The target is a DsbA family protein from Streptomyces.

Target sequence: MSDSTTAPASPVVLEAWFDLQCPDCFQALDDVRALREKYGDRLDVQLRHFPLAKHKHAYAAAQAAEEAFEQGKGWPYAEALLARTAELGERGEPVLMEVATELGLDAEEFDTALIDGRHLLTVDADEAEGKAIKVTGTPTYVVDGERLDGGQSQDGLRARIEEITDRLLGG

Starting nanobody, numbered sequentially along the chain: QVQLVESGGGLVRTGGSLRLSCAASGSLSGNNLMKWYRQAPGLQREWIATIASNGRTAYASSVEGRFTGSRENEETVYLYLNNLEPEDTAVYYCEVYFRSTRTSYWGQGTQVTVSS

All structures and binding effects described here are computed predictions, not measurements.

## Trial 1: Asn31Asp + Arg102Ser

Binder Asn31, in CDR1, hydrogen-bonds to target Glu129. Arg102, in CDR3, forms a salt bridge with target Glu66, hydrogen-bonds to Gln46 and the Leu47 backbone, and rests against Phe69. Following these substitutions, the nanobody is predicted to bind far less tightly than the parent, here the starting design. No reliable pose emerges. Aspartate could repel Glu129 and serine cannot replace the salt bridge, so either may be responsible.

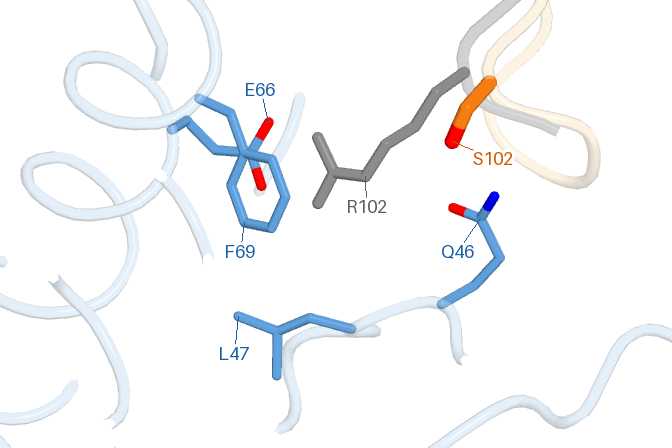
Arg102Ser laid onto the parent's pose, with the old side chain gray, the new one orange, and target Gln46, Leu47, Glu66 and Phe69 blue. Throughout, dashed lines are the polar contacts of just the one model drawn; the text follows the consensus of the predictions, so the two can differ.

## Trial 2: Thr57Gly

Thr57, in CDR2, only grazes target Leu121. Removing its side chain leaves predicted binding essentially as it was, and the parent stays. Glycine keeps the faint contact, suggesting that the threonine contributes little.

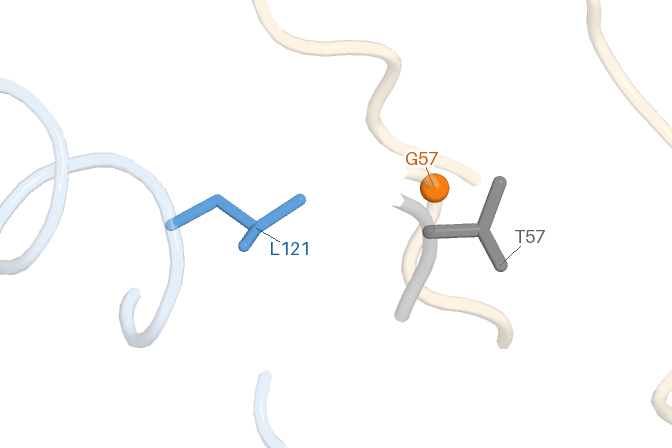
Thr57Gly beside target Leu121.

## Trial 3: Asn31Ile + Leu33Glu + Tyr97Ala + Arg99Trp

Asn31 bonds to target Glu129, and its CDR1 neighbor Leu33 lies against target Leu121 and Thr122. In CDR3, Tyr97 brushes target Glu66 and Thr122, while Arg99 pairs with Glu66 and Asp126. The modeled complex is severely destabilized, and the variant is dropped. Its placement is uncertain, but burying a charge against leucine and losing salt bridges are both plausible costs.

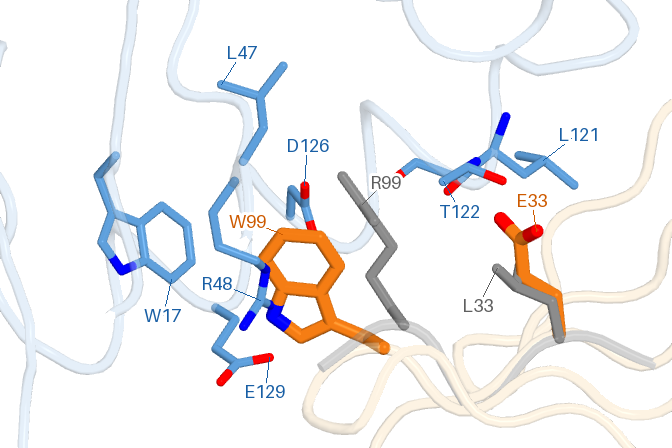
Arg99Trp and Leu33Glu laid onto the parent's pose, near target Leu121, Thr122 and Asp126.

## Trial 4: Tyr97Phe + Arg99Asn + Thr101Ser + Arg102Pro

Within CDR3, Tyr97 and Thr101 touch the target lightly, whereas Arg99 and Arg102 both pair with target Glu66. Once these substitutions are in, predicted affinity is far below the parent's, with no trustworthy pose. Losing both positive charges against an acidic surface is a likely cause, though proline could also distort the loop.

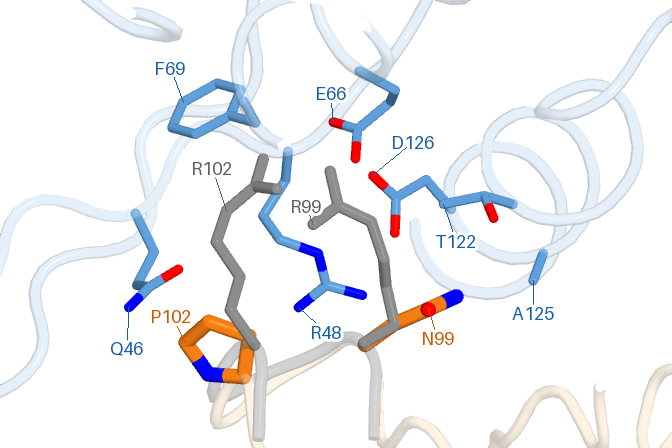
Arg99Asn and Arg102Pro laid onto the parent's pose, near target Glu66, Phe69 and Asp126.

## Trial 5: Arg56Asp

Arg56, in CDR2, leans on target Leu121 and forms a salt bridge with target Asp124. The aspartate variant outperforms the parent in predicted binding and replaces it. Asp56 keeps the Leu121 contact but gives up the salt bridge. The contacts do not explain the gain, though that ion pair is evidently dispensable.

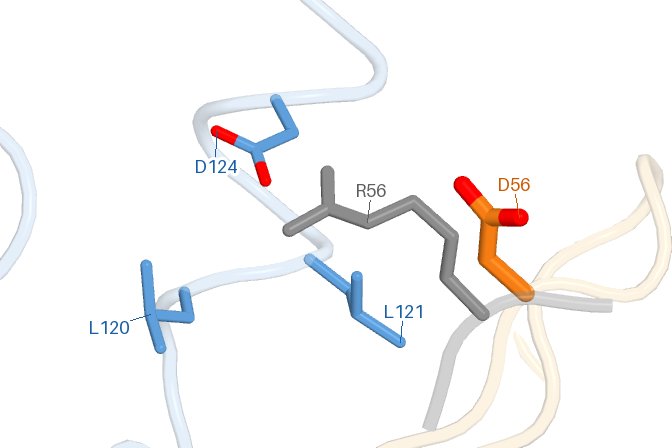
Arg56Asp near target Leu120, Leu121 and Asp124.

## Trial 6: Ser29Pro

Ser29, in CDR1, has no lasting contact with the target. With proline here, the nanobody is expected to bind about as tightly as the parent, which is retained. Proline makes no steady contact either, and the loop seems to tolerate its rigidity.

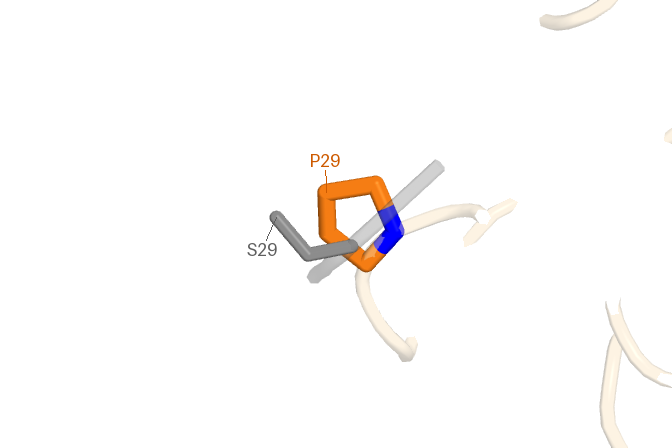
Ser29Pro, with no target residue close enough to draw.

## Trial 7: Tyr97Ala + Arg99His

In the current parent, Tyr97 hydrogen-bonds to target Glu66, and Arg99 forms salt bridges with target Glu66 and Asp126. This pair reduces predicted binding and is discarded. Ala97 loses contact, while His99 hydrogen-bonds to both carboxylates. Binder Ser100 gains a backbone hydrogen bond to target Gln46, but Arg102 loses its bond to Leu47. Largely neutral histidine is probably a weaker partner for these acids, although the missing tyrosine may matter as much.

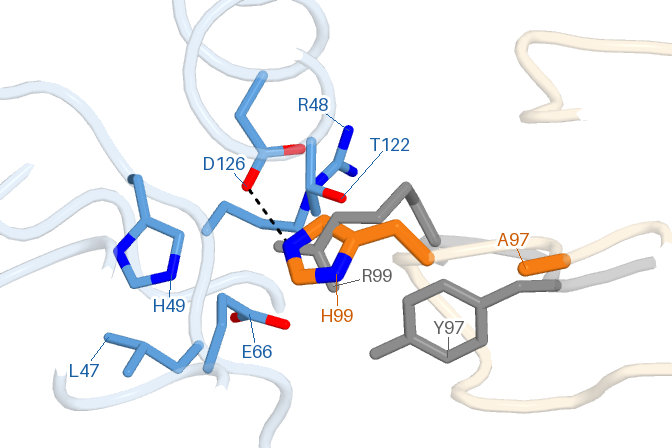
Arg99His and Tyr97Ala near target Glu66, Thr122 and Asp126.

## Trial 8: Leu33Phe + Phe98Arg + Ser100Gly + Thr101Gly

Leu33 sits against target Leu121 and Thr122. In CDR3, Phe98 has no steady contact, and Ser100 and Thr101 skim the target around Gln46. When modeled, the complex is strongly destabilized, so the parent stands. Yet Phe33 also reaches target Ala125, the Gly100 backbone bonds to Gln46, and binder Lys35 pairs with target Glu70. These added contacts do not account for the loss; crowding at 33 or a loosened CDR3 might.

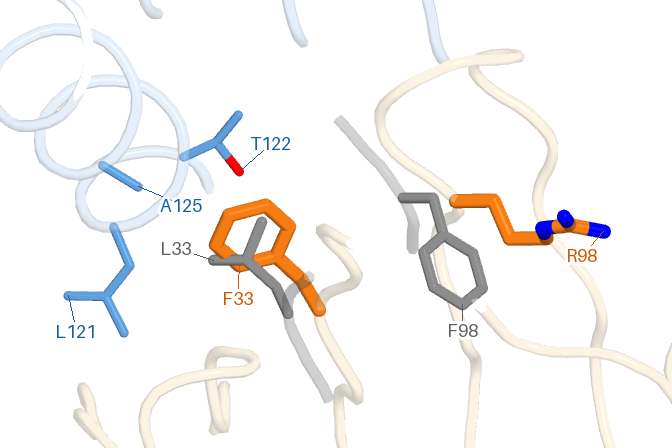
Leu33Phe and Phe98Arg, with target Leu121, Thr122 and Ala125.

## Trial 9: Leu28Ile + Thr57Val

Leu28, in CDR1, has no steady target contact, and Thr57 grazes target Leu121. With both substitutions in place, predicted affinity is about unchanged, and the parent is kept. The contacts stay the same, as one might expect from similarly sized replacements at the periphery.

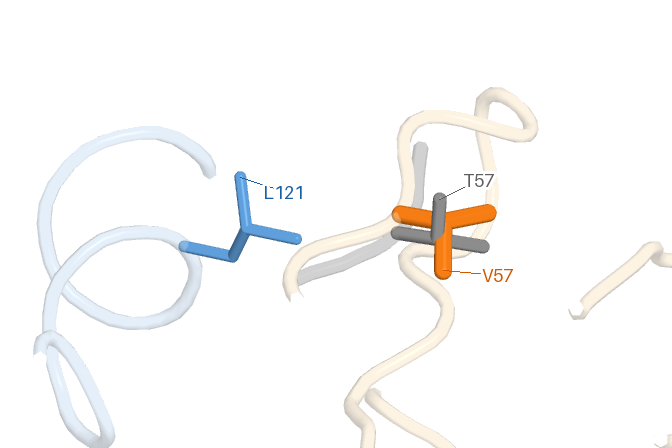
Thr57Val beside target Leu121.

## Trial 10: Leu28Ile + Ser53Pro + Thr57Val + Ser100Gly

The previous pair returns with changes at Ser53, a CDR2 residue without steady contact, and Ser100, which skims target Val13, Glu15, Gln46 and Arg48. This variant surpasses the parent in predicted binding, and all four substitutions carry forward.

The new residues barely engage the target, but binder Ala52 now meets target Leu121, and Arg99 reaches Ala125 and trades its Glu66 salt bridge for one with Glu129. Since the earlier pair was neutral, Pro53, Gly100 or both probably help, perhaps by adjusting how the loops sit.

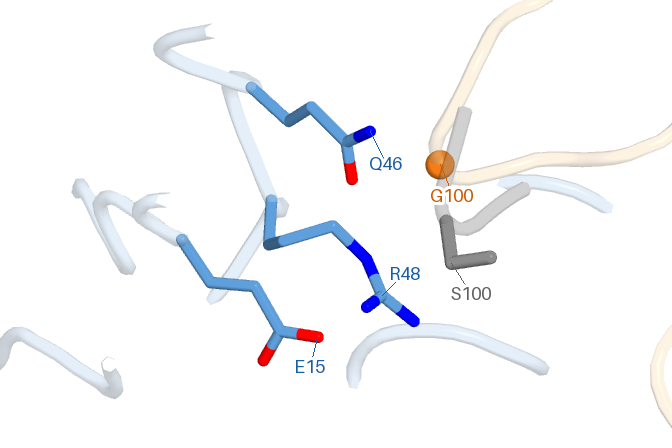
Ser100Gly near target Glu15, Gln46 and Arg48.

## Trial 11: Ser29Pro + Arg102Lys

Ser29 still lacks a target partner. Arg102 pairs with target Glu66, bonds to the Leu47 backbone and rests on Phe69. Following these substitutions, the nanobody is predicted to bind more tightly and becomes the parent.

Lys102 preserves those interactions and adds packing against Leu47, while binder Arg99 gains a hydrogen bond to the target's Ala125 backbone. Proline alone was neutral in an earlier parent, so lysine is the likelier contributor, its slimmer tip perhaps fitting better while keeping the charge.

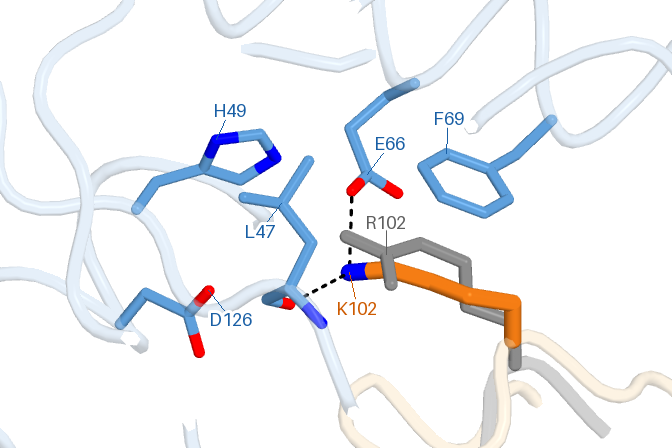
Arg102Lys among target Leu47, His49, Glu66 and Phe69.

## Trial 12: Asp56Gly + Lys102Leu

Asp56 contacts target Leu121, and Lys102 engages target Leu47, Glu66 and Phe69. Together the substitutions sharply reduce predicted binding and are rejected. No dependable pose remains. Leucine offers hydrocarbon but neither a charge nor a side-chain hydrogen bond, a plausible explanation, though Gly56 may contribute.

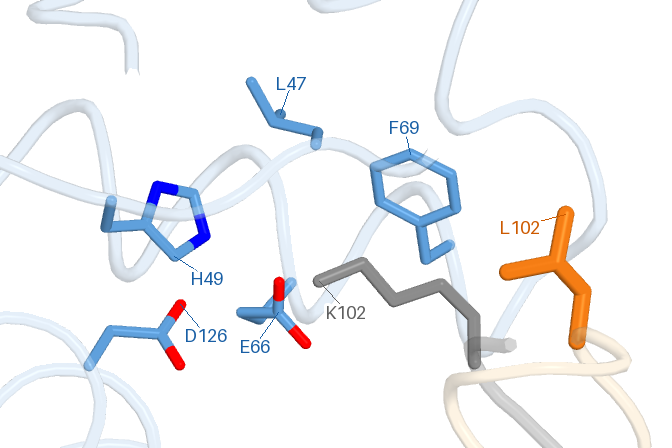
Lys102Leu near target Leu47, Glu66 and Phe69.

## Trial 13: Leu33Tyr + Tyr97Leu

Leu33 packs against target Leu121 and Thr122; Tyr97 also touches Thr122 and hydrogen-bonds to target Glu66. In the model, this variant greatly destabilizes the complex, so the parent remains. The nanobody cannot be placed with confidence. Tyrosine may be too bulky at 33, and leucine at 97 cannot bond to Glu66.

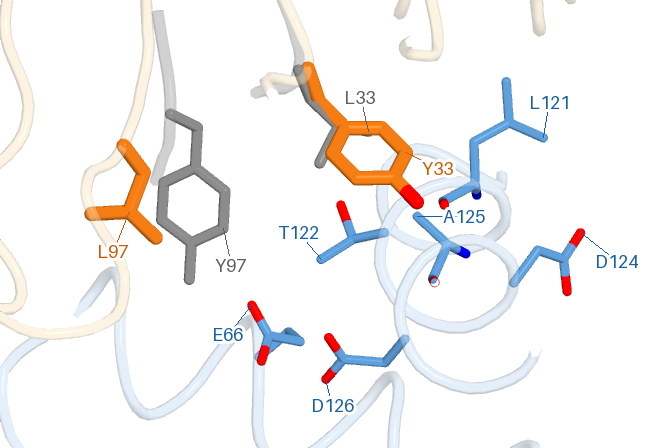
Leu33Tyr and Tyr97Leu laid onto the parent's pose, near target Glu66, Leu121 and Thr122.

## Trial 14: Tyr97Phe

This substitution removes only the hydroxyl through which Tyr97 bonds to target Glu66. Once it is gone, predicted affinity is lower, and tyrosine is retained. Phe97 merely brushes target Glu66, Glu70 and Thr122. Binder Lys102 packs closer to Glu66, and binder Glu95 approaches the like-charged Glu70. The hydroxyl apparently helps seat the ring against this acidic patch.

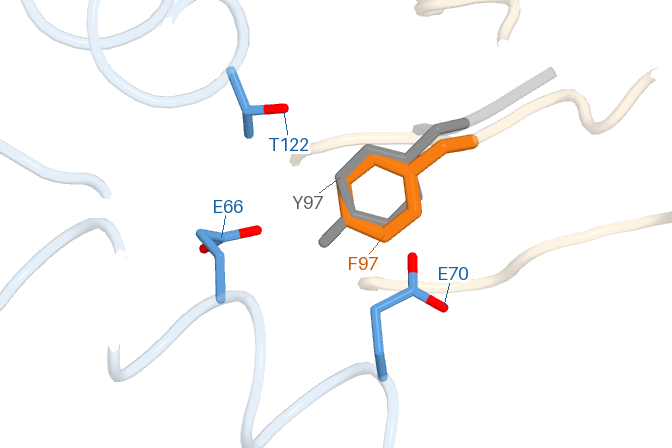
Tyr97Phe near target Glu66, Glu70 and Thr122.

## Trial 15: Leu33Phe + Ala52Ser

Leu33 and CDR2's Ala52 both contact target Leu121, with Leu33 also touching Thr122. The variant falls far short of the parent in predicted binding and is set aside. It adopts a different pose, with Phe33 against target Glu129, Ala132 and Ile133, and Ser52 against Ala132. Added bulk, added polarity or both may spoil the fit around Leu121.

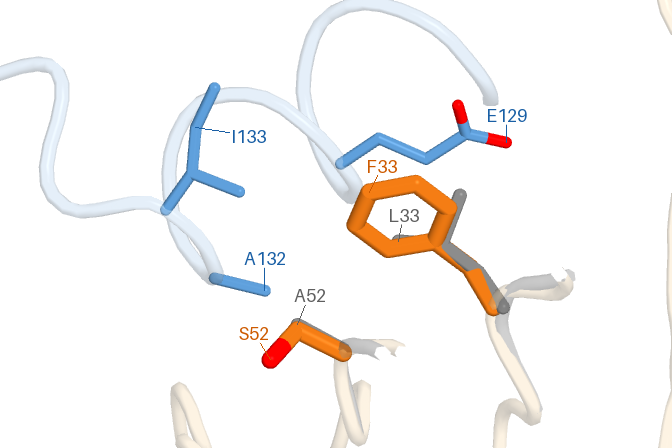
Leu33Phe and Ala52Ser, with the old binder laid onto the new pose, near target Glu129, Ala132 and Ile133.

## Trial 16: Ala52Tyr

Ala52 presents just a methyl group to target Leu121. Following its replacement by tyrosine, the nanobody is expected to bind much less tightly, and alanine stays. No credible pose is found, probably because the ring has no room against the target helix.

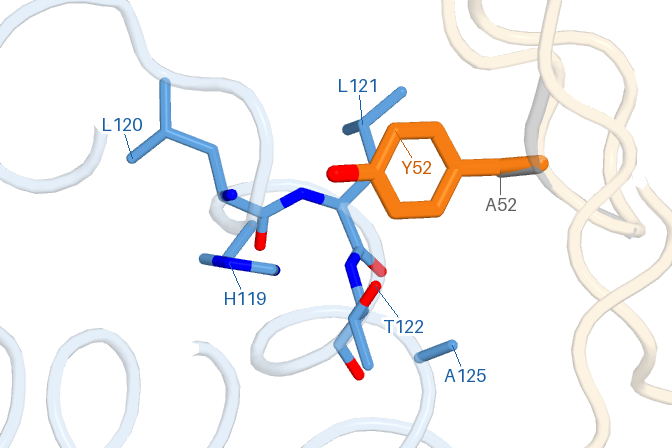
Ala52Tyr laid onto the parent's pose, near target Leu121, Thr122 and Ala125.

## Trial 17: Ala52His

The same methyl against target Leu121 now gives way to a smaller, more polar ring than tyrosine's. This too cuts predicted binding steeply, leaving the parent in place. The pose is again uncertain, and the similar result with both rings points to size as the problem.

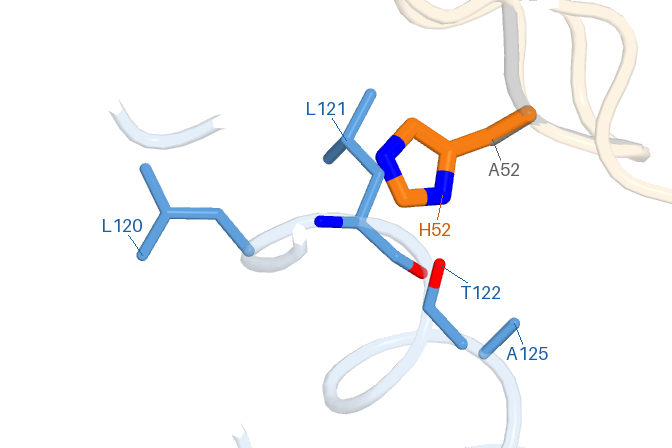
Ala52His laid onto the parent's pose, near target Leu121, Thr122 and Ala125.

## What this target wants

The best design comes from trial 11 and carries Leu28Ile + Ser29Pro + Ser53Pro + Arg56Asp + Thr57Val + Ser100Gly + Arg102Lys. Its predicted binding is far better than the starting nanobody's, and its interface is modeled with confidence.

Final sequence: QVQLVESGGGLVRTGGSLRLSCAASGSIPGNNLMKWYRQAPGLQREWIATIAPNGDVAYASSVEGRFTGSRENEETVYLYLNNLEPEDTAVYYCEVYFRGTKTSYWGQGTQVTVSS

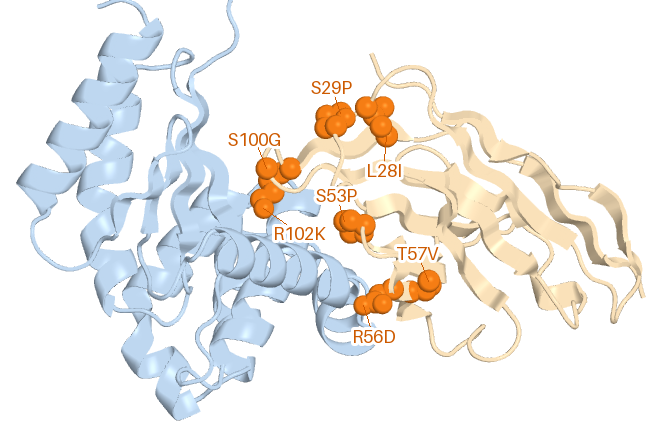
The final complex, with the target pale blue, the binder pale orange, and side chains that differ from the start as orange spheres.

The predictions favor a close fit around target Leu121, supplied by binder Leu33, Ala52, Asp56 and Ala58, with Pro53 against target Ala125. Alongside, framework Trp47 covers target Asp116 to Arg118, and binder Thr50 bonds to the Arg118 backbone. Position 52 appears to need a small side chain, and every variant replacing Leu33 fared much worse, although none changed it alone.

On the acidic surface nearby, the predictions favor positive charges and hydrogen-bond donors. Binder Arg99 pairs with target Asp126 and Glu129, Asn31 bonds to Glu129, and Tyr97 offers its hydroxyl to Glu66. Lys102 also pairs with Glu66 while lying against target Leu47 and Phe69.

Positions 28, 29 and 57 seem tolerant, and not every acid needs a partner: aspartate is preferred to arginine at 56 despite target Asp124. The changes to avoid, by these predictions, are rings at 52, loss of the Tyr97 hydroxyl and, on the evidence of combined substitutions, aromatic or charged residues at 33 and loss of positive charge at 99 or 102.